# Shaping a nanobody against ParE

ParE is the toxin of the parDE type II toxin-antitoxin system, here from Flavobacterium. The site spans a helix near its N-terminus, neighboring strands and the C-terminal region.

Target sequence: MKYEIIYLPLVYEDIKETNDFYNSRVKGLGKEFVASVKHEFKTILQNTLLFEIKYKNTRIAYTKRFPFGIHFEIQENTNRIVVKGVYHTSRNSEIWYER

Starting nanobody: QVQLQESGGGLVQAGGSLRLSCAASERIIRYYPMGWFRQAPGREREFLAQIRRSGTRTYYAESVKDRTTISRDNAKNTVYLEMNNLNADDTGIYFCAAAPFSGFDRVEDVEYWGQGTQVTVSS

In silico complex, binder last:
Amino acid sequence: MKYEIIYLPLVYEDIKETNDFYNSRVKGLGKEFVASVKHEFKTILQNTLLFEIKYKNTRIAYTKRFPFGIHFEIQENTNRIVVKGVYHTSRNSEIWYER
Amino acid sequence: QVQLQESGGGLVQAGGSLRLSCAASERIIRYYPMGWFRQAPGREREFLAQIRRSGTRTYYAESVKDRTTISRDNAKNTVYLEMNNLNADDTGIYFCAAAPFSGFDRVEDVEYWGQGTQVTVSS
Repeated sequence: MKYEIIYLPLVYEDIKETNDFYNSRVKGLGKEFVASVKHEFKTILQNTLLFEIKYKNTRIAYTKRFPFGIHFEIQENTNRIVVKGVYHTSRNSEIWYER
Repeated sequence: QVQLQESGGGLVQAGGSLRLSCAASERIIRYYPMGWFRQAPGREREFLAQIRRSGTRTYYAESVKDRTTISRDNAKNTVYLEMNNLNADDTGIYFCAAAPFSGFDRVEDVEYWGQGTQVTVSS
């Protein structure tokens, strides 16, 4: 067992807001978004060192089918991956520091 | 059909406060982060504040953050802007806005605009 994924509280809100929005546009699209995020969590767990630090010990993994970045930190001392946010790639980077 | 409708504008004394309301359709309240912009005469429309769909997080333009509050009451389909200590530079048209994803602060990010409400600050 290499890393445990921990989510900051607002990450659930990030995912739910986007899921609900996509479902409001196309029935079932939110489920596809969530699946894409889950797939990228697997990629992070299998390839943690492939993601370089972008800011403040934070790395970004991008979903493949949706324009979103998963912002996370690796805590080597505790073998944890801390997910900080799931943000749309074209939005203002100032929201990255709200966490 | 009207999606966003602002109210509460008018003439305000310098040093006073404004409190604006934005009535939004149920669909917009349910699915959208929302915000406020304003446009002074001869200037571009500028971001003031945004609030996430759930109301748990807010973000403010630096120039107004210490005197401005955005809030939402989803049961009433309404978003509010309160701004204190007004001065002449606060005169302009105030617009309610809705955008598909959090983190918007540009005009091109906005999907729905209200008609705007005039606020005039007198000395």

All structures and binding outcomes are computed, and none is backed by experiment. Numbering is sequential along each chain, not an antibody scheme. Substitutions are always in the nanobody, and each trial modifies the best design so far, the parent.

## CDR2 and the neighboring loops

What does R53Q/T58A do in CDR2? Predicted binding is stronger, and this becomes the parent. Glutamine still rests against target E17, giving up arginine's salt bridge to D20 but avoiding its like charge near K16. Position 58 loses only a glancing contact with target E98. Either substitution could be responsible.

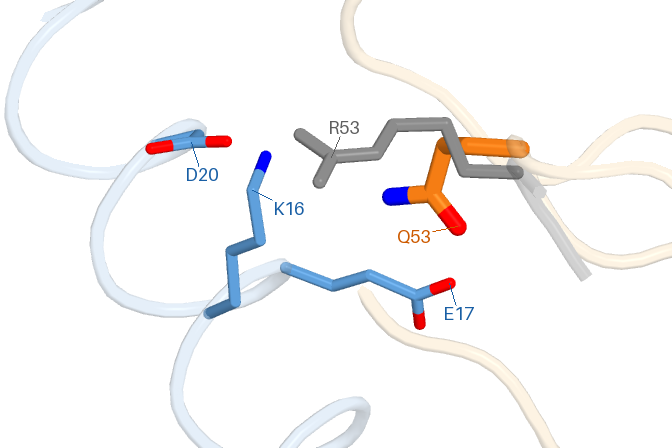
R53Q beside target K16, E17 and D20, with the old side chain gray, the new one orange and target residues blue. These views use one predicted model apiece and draw its polar contacts as dashes; the description keeps to bonds found in a majority of the models.

How does Y32P/R52Y/Y59G fare? It is predicted to impair binding severely, leaving no reliable pose. In the parent, CDR1's Y32 meets target F21 and R25, while CDR2's R52 pairs with E13, D14 and E17, and Y59 lies against I95 and E98. Losing aromatic packing and positive charge together plausibly costs too much.

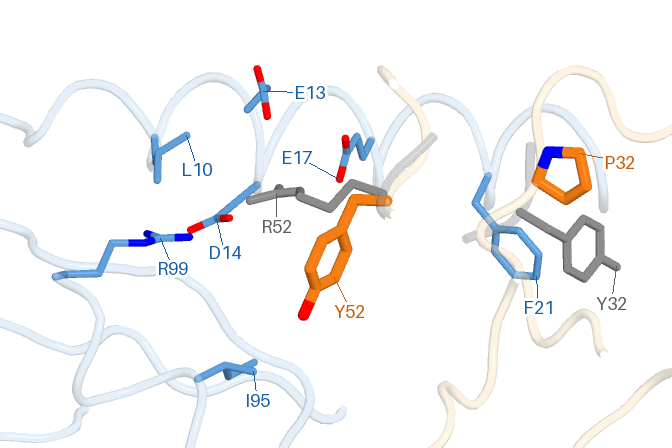
R52Y and Y32P overlaid on the parent's pose, near target D14, E17 and F21.

What follows from T56R/F101P/D105T? Predicted binding improves, and all three are kept. R56 turns a hydrogen bond to target E13 into a salt bridge. In CDR3, P101 retains target T18 and F21 but gives up Y22, F68, H88 and R91, while T105 trades N92 for I95. Nanobody R52 and R57 also gain salt bridges, so better charge pairing may contribute.

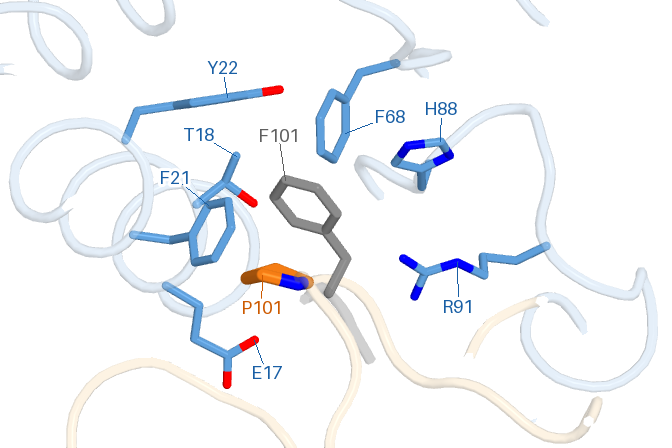
F101P among target T18, F21, Y22, F68, H88 and R91.

What about Y31N/R52H/R106T, one substitution in each CDR? Predicted binding is much weaker, and the placement is uncertain. Y31 had covered target D20, F21 and S24, and R106 had lain along R91 and N92. Histidine, shorter and mostly neutral, is unlikely to replace R52's salt bridges to target D14, E17 and E98.

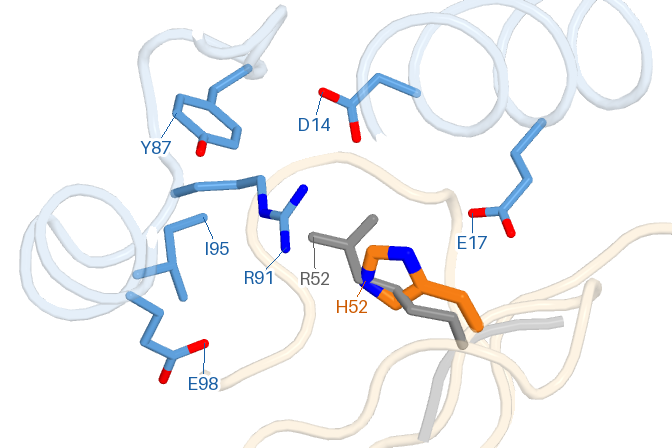
R52H near target D14, E17 and E98.

## CDR3 and the flanking contacts

Where does Y59Q/D109S lead? To far weaker predicted binding. Q59 settles against target I95, which tyrosine only grazed, but CDR3's S109 loses the salt bridge to R91. Nanobody R52 also loses its links to D14 and E98, suggesting a disturbance across the interface.

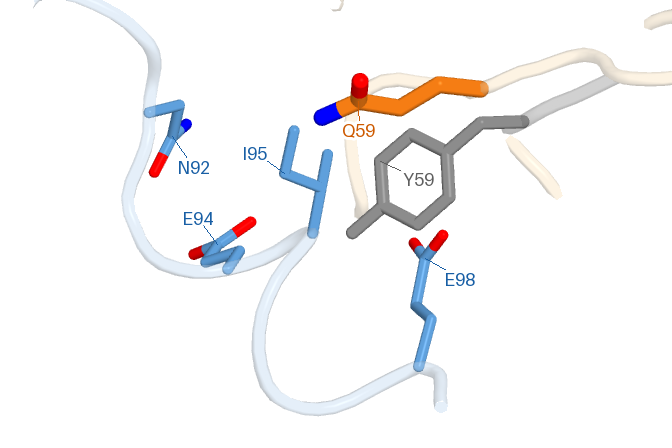
Y59Q near target E94, I95 and E98.

How does CDR3 respond to P100R/D109N/E111D? Predicted binding drops sharply, and no dependable pose emerges. P100 had touched target F21 and bonded through its backbone to R91, while D109 and E111 paired with R91 and R25. Adding a positive charge and removing a negative one probably suits these arginines poorly.

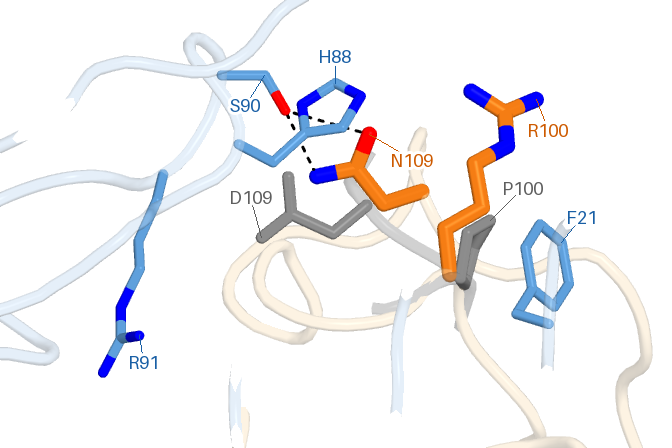
P100R and D109N near target F21 and R91.

## Along the target's first helix

What is the effect of R30K/Q53R/E108S? It is predicted to improve binding and becomes the parent. R53 regains its salt bridge to target D20 and its backbone hydrogen bond to E17, despite nearby K16. Positions 30 and 108 make no lasting contact before or after, though nanobody P33 now meets E17 and Q50 bonds to E98. Both directions of the swap at 53 have accompanied gains, so its own contribution is unresolved.

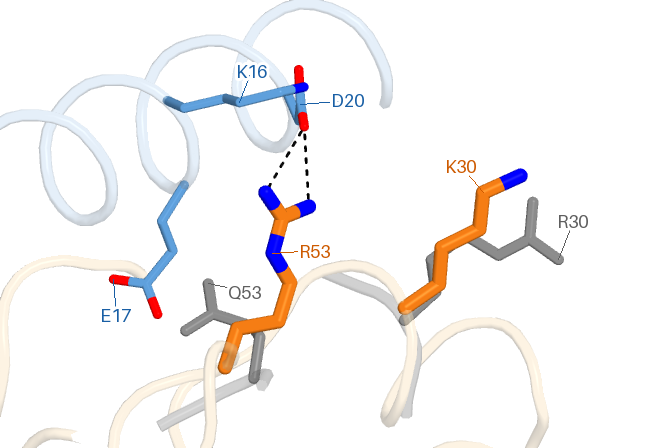
Q53R and R30K, with target K16, E17 and D20.

What happens with R53G/D109G? Predicted binding is far weaker, with no trustworthy placement. Glycines cannot form the parent's salt bridges to target D20 and R91, and may loosen both loops. An earlier parent managed without the D20 bridge, which casts suspicion on position 109 or the added flexibility.

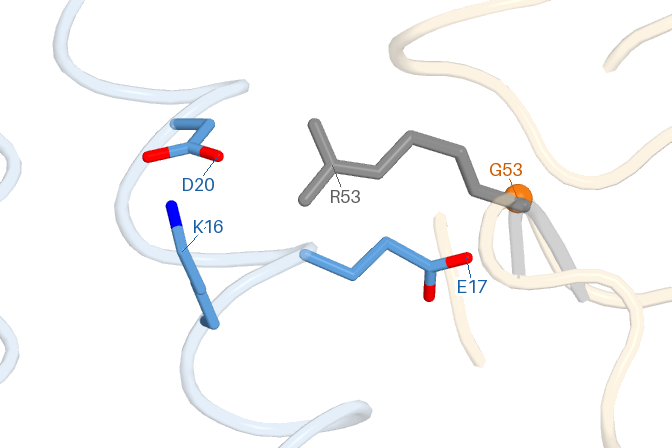
R53G overlaid on the parent's pose, beside target K16, E17 and D20.

And Y32F/R57T/P101S? The set is predicted to impair binding greatly, and its pose is unresolved. Phenylalanine lacks the hydroxyl that bonds to target R25. Threonine cannot reproduce R57's salt bridges to D14 and E98, and serine removes the proline ring lying against E17, T18 and F21.

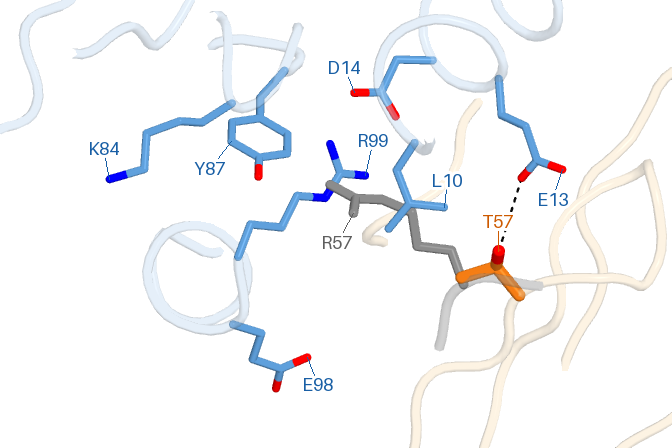
R57T near target L10, D14, Y87 and E98.

How does I28T/M34L/P101F compare? Predicted binding is much weaker. F101 reaches target Y22, F68 and H88 again, but loses E17, as does nanobody P33. CDR1 positions 28 and 34 stay off the interface, though they could affect loop shape. The contacts alone do not explain so large a drop.

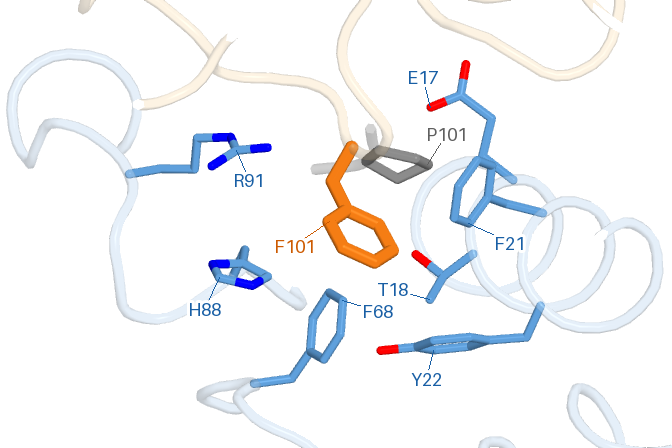
P101F among target E17, T18, F21, Y22, F68 and H88.

What comes of Y31D/R57Q? Predicted binding weakens greatly. D31 merely brushes the surface tyrosine covered and brings negative charge toward target D20. Q57 keeps target L10 and bonds to R99, but loses the salt bridges to D14 and E98. Both plausibly hurt.

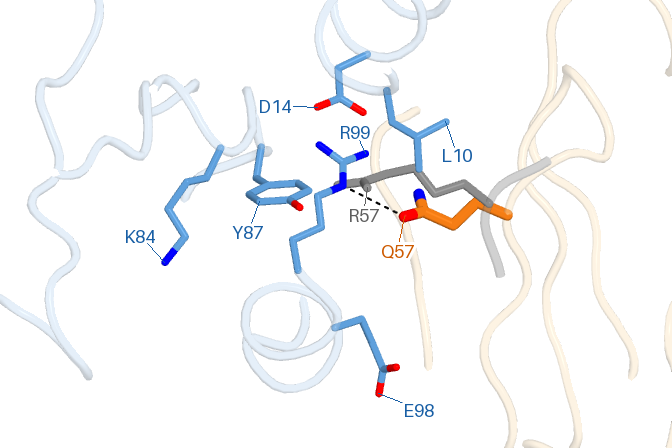
R57Q near target L10, D14, E98 and R99.

What does R52W/R57E/T105A bring? Far weaker predicted binding, without a credible pose. T105 only skimmed the target, whereas both arginines paired with D14 and E98. Replacing them with a bulky neutral ring and a negative charge likely turns attraction into repulsion.

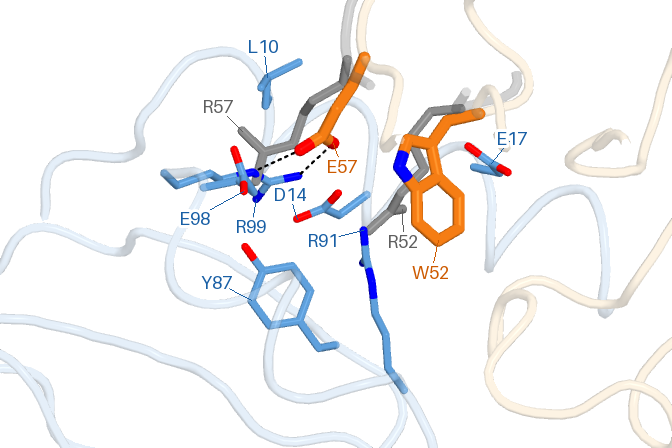
R57E and R52W near target D14, E17 and E98.

## Around the target's C-terminal region

How does R27Q/S102H turn out? It is predicted to impair binding markedly, although CDR1's Q27 removes a like charge near target R25. In CDR3, S102 had hydrogen-bonded to target H88 and R91. Histidine instead bonds to V86's backbone and presses against D14, F68 and Y87, perhaps crowding a spot suited to serine.

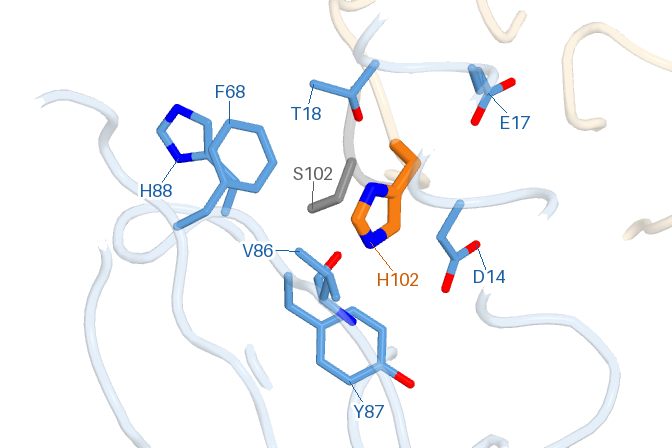
S102H near target D14, F68, V86, Y87 and H88.

What changes with Q50E/G103A? Predicted binding is weaker. At the base of CDR2, E50 gains a salt bridge to target R91 but abandons I95 and E98. In CDR3, A103 loses glycine's backbone bond to R91. Nanobody R52 also stops pairing with E98, so the new bridge may not repay the losses.

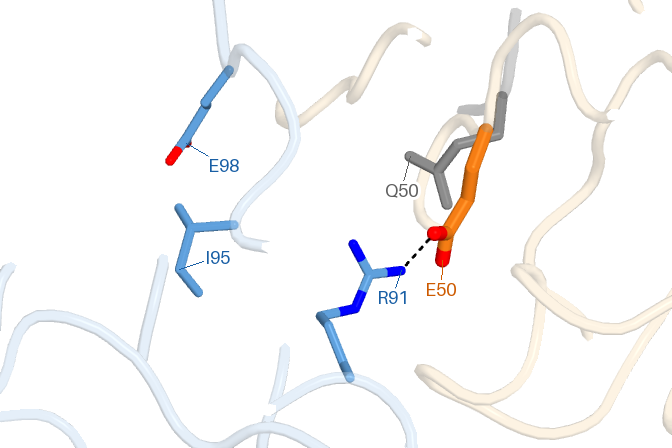
Q50E near target R91, I95 and E98.

What is the result of Y32F/A58D? Predicted binding falls steeply. F32 still lies against target F21 but cannot hydrogen-bond to R25. D58 loses alanine's backbone pairing with target R99, possibly because nearby E98 repels it. Neither loss is isolated.

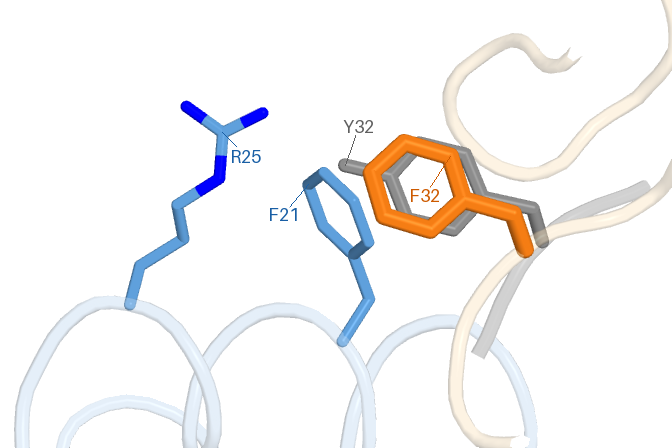
Y32F beside target F21 and R25.

How does Q50G/S102N/T105V perform? Predicted binding is much weaker. G50 loses target I95 and E98, and N102 touches H88 without serine's hydrogen bonds. V105 gains packing against target N92 and W96, apparently too little to compensate.

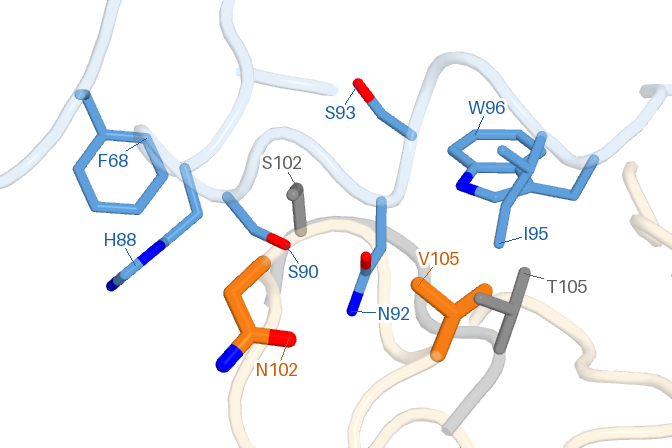
S102N and T105V near target H88, N92 and W96.

What happens under R53Q/R56T/P101F? It is predicted to impair binding strongly, and the pose shifts. Q53 gives up the salt bridge to target D20, T56 reduces the one with E13 to a hydrogen bond, and F101 again reaches Y22, F68 and H88. All three residues appeared in an earlier parent, so this supports their replacements only as a group.

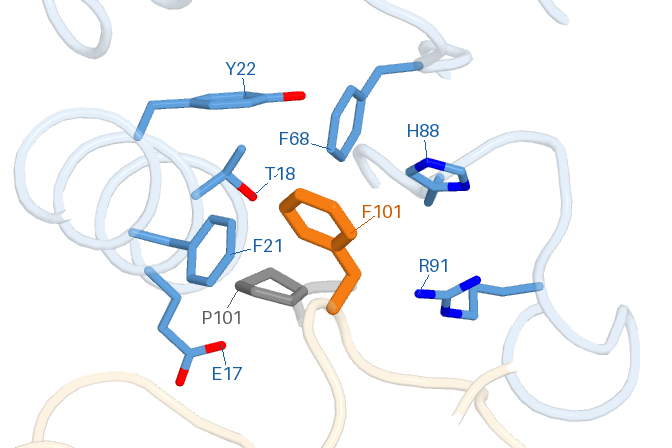
P101F near target T18, F21, Y22, F68, H88 and R91.

## What the site favors

The best design comes from the R30K/Q53R/E108S trial and differs from the start by R30K/T56R/T58A/F101P/D105T/E108S. Its predicted binding is far stronger than the starting design's, with a confidently modelled interface.

Final nanobody: QVQLQESGGGLVQAGGSLRLSCAASERIIKYYPMGWFRQAPGREREFLAQIRRSGRRAYYAESVKDRTTISRDNAKNTVYLEMNNLNADDTGIYFCAAAPPSGFTRVSDVEYWGQGTQVTVSS

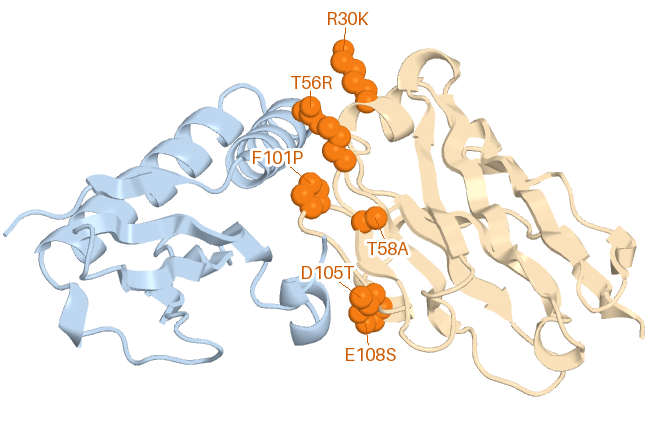
The final complex, with the target pale blue, the nanobody pale orange and side chains that differ from the start as orange spheres.

Every trial combines substitutions, so single-position preferences are inferences. The predictions favor a positively charged CDR2, with R52 and R57 facing the acidic patch of target D14, E17 and E98, and R56 pairing with E13. R53 reaches target D20, although glutamine also works there in some designs. Nanobody Q50, A58 and Y59 follow the target's C-terminal tail.

Around target F21, they favor tyrosines at 31 and 32 and prolines at 100 and 101, with Y32's hydroxyl reaching R25. CDR3 does best with small S102 and G103 near target H88 and R91, R106 along R91 and N92, and acidic D109 and E111 opposite R91 and R25.

The predictions argue against removing the charges at 52, 57 or 109, adding acids at 31, 50, 57 or 58, and enlarging positions 101 to 103, even when a bigger side chain touches more of the target.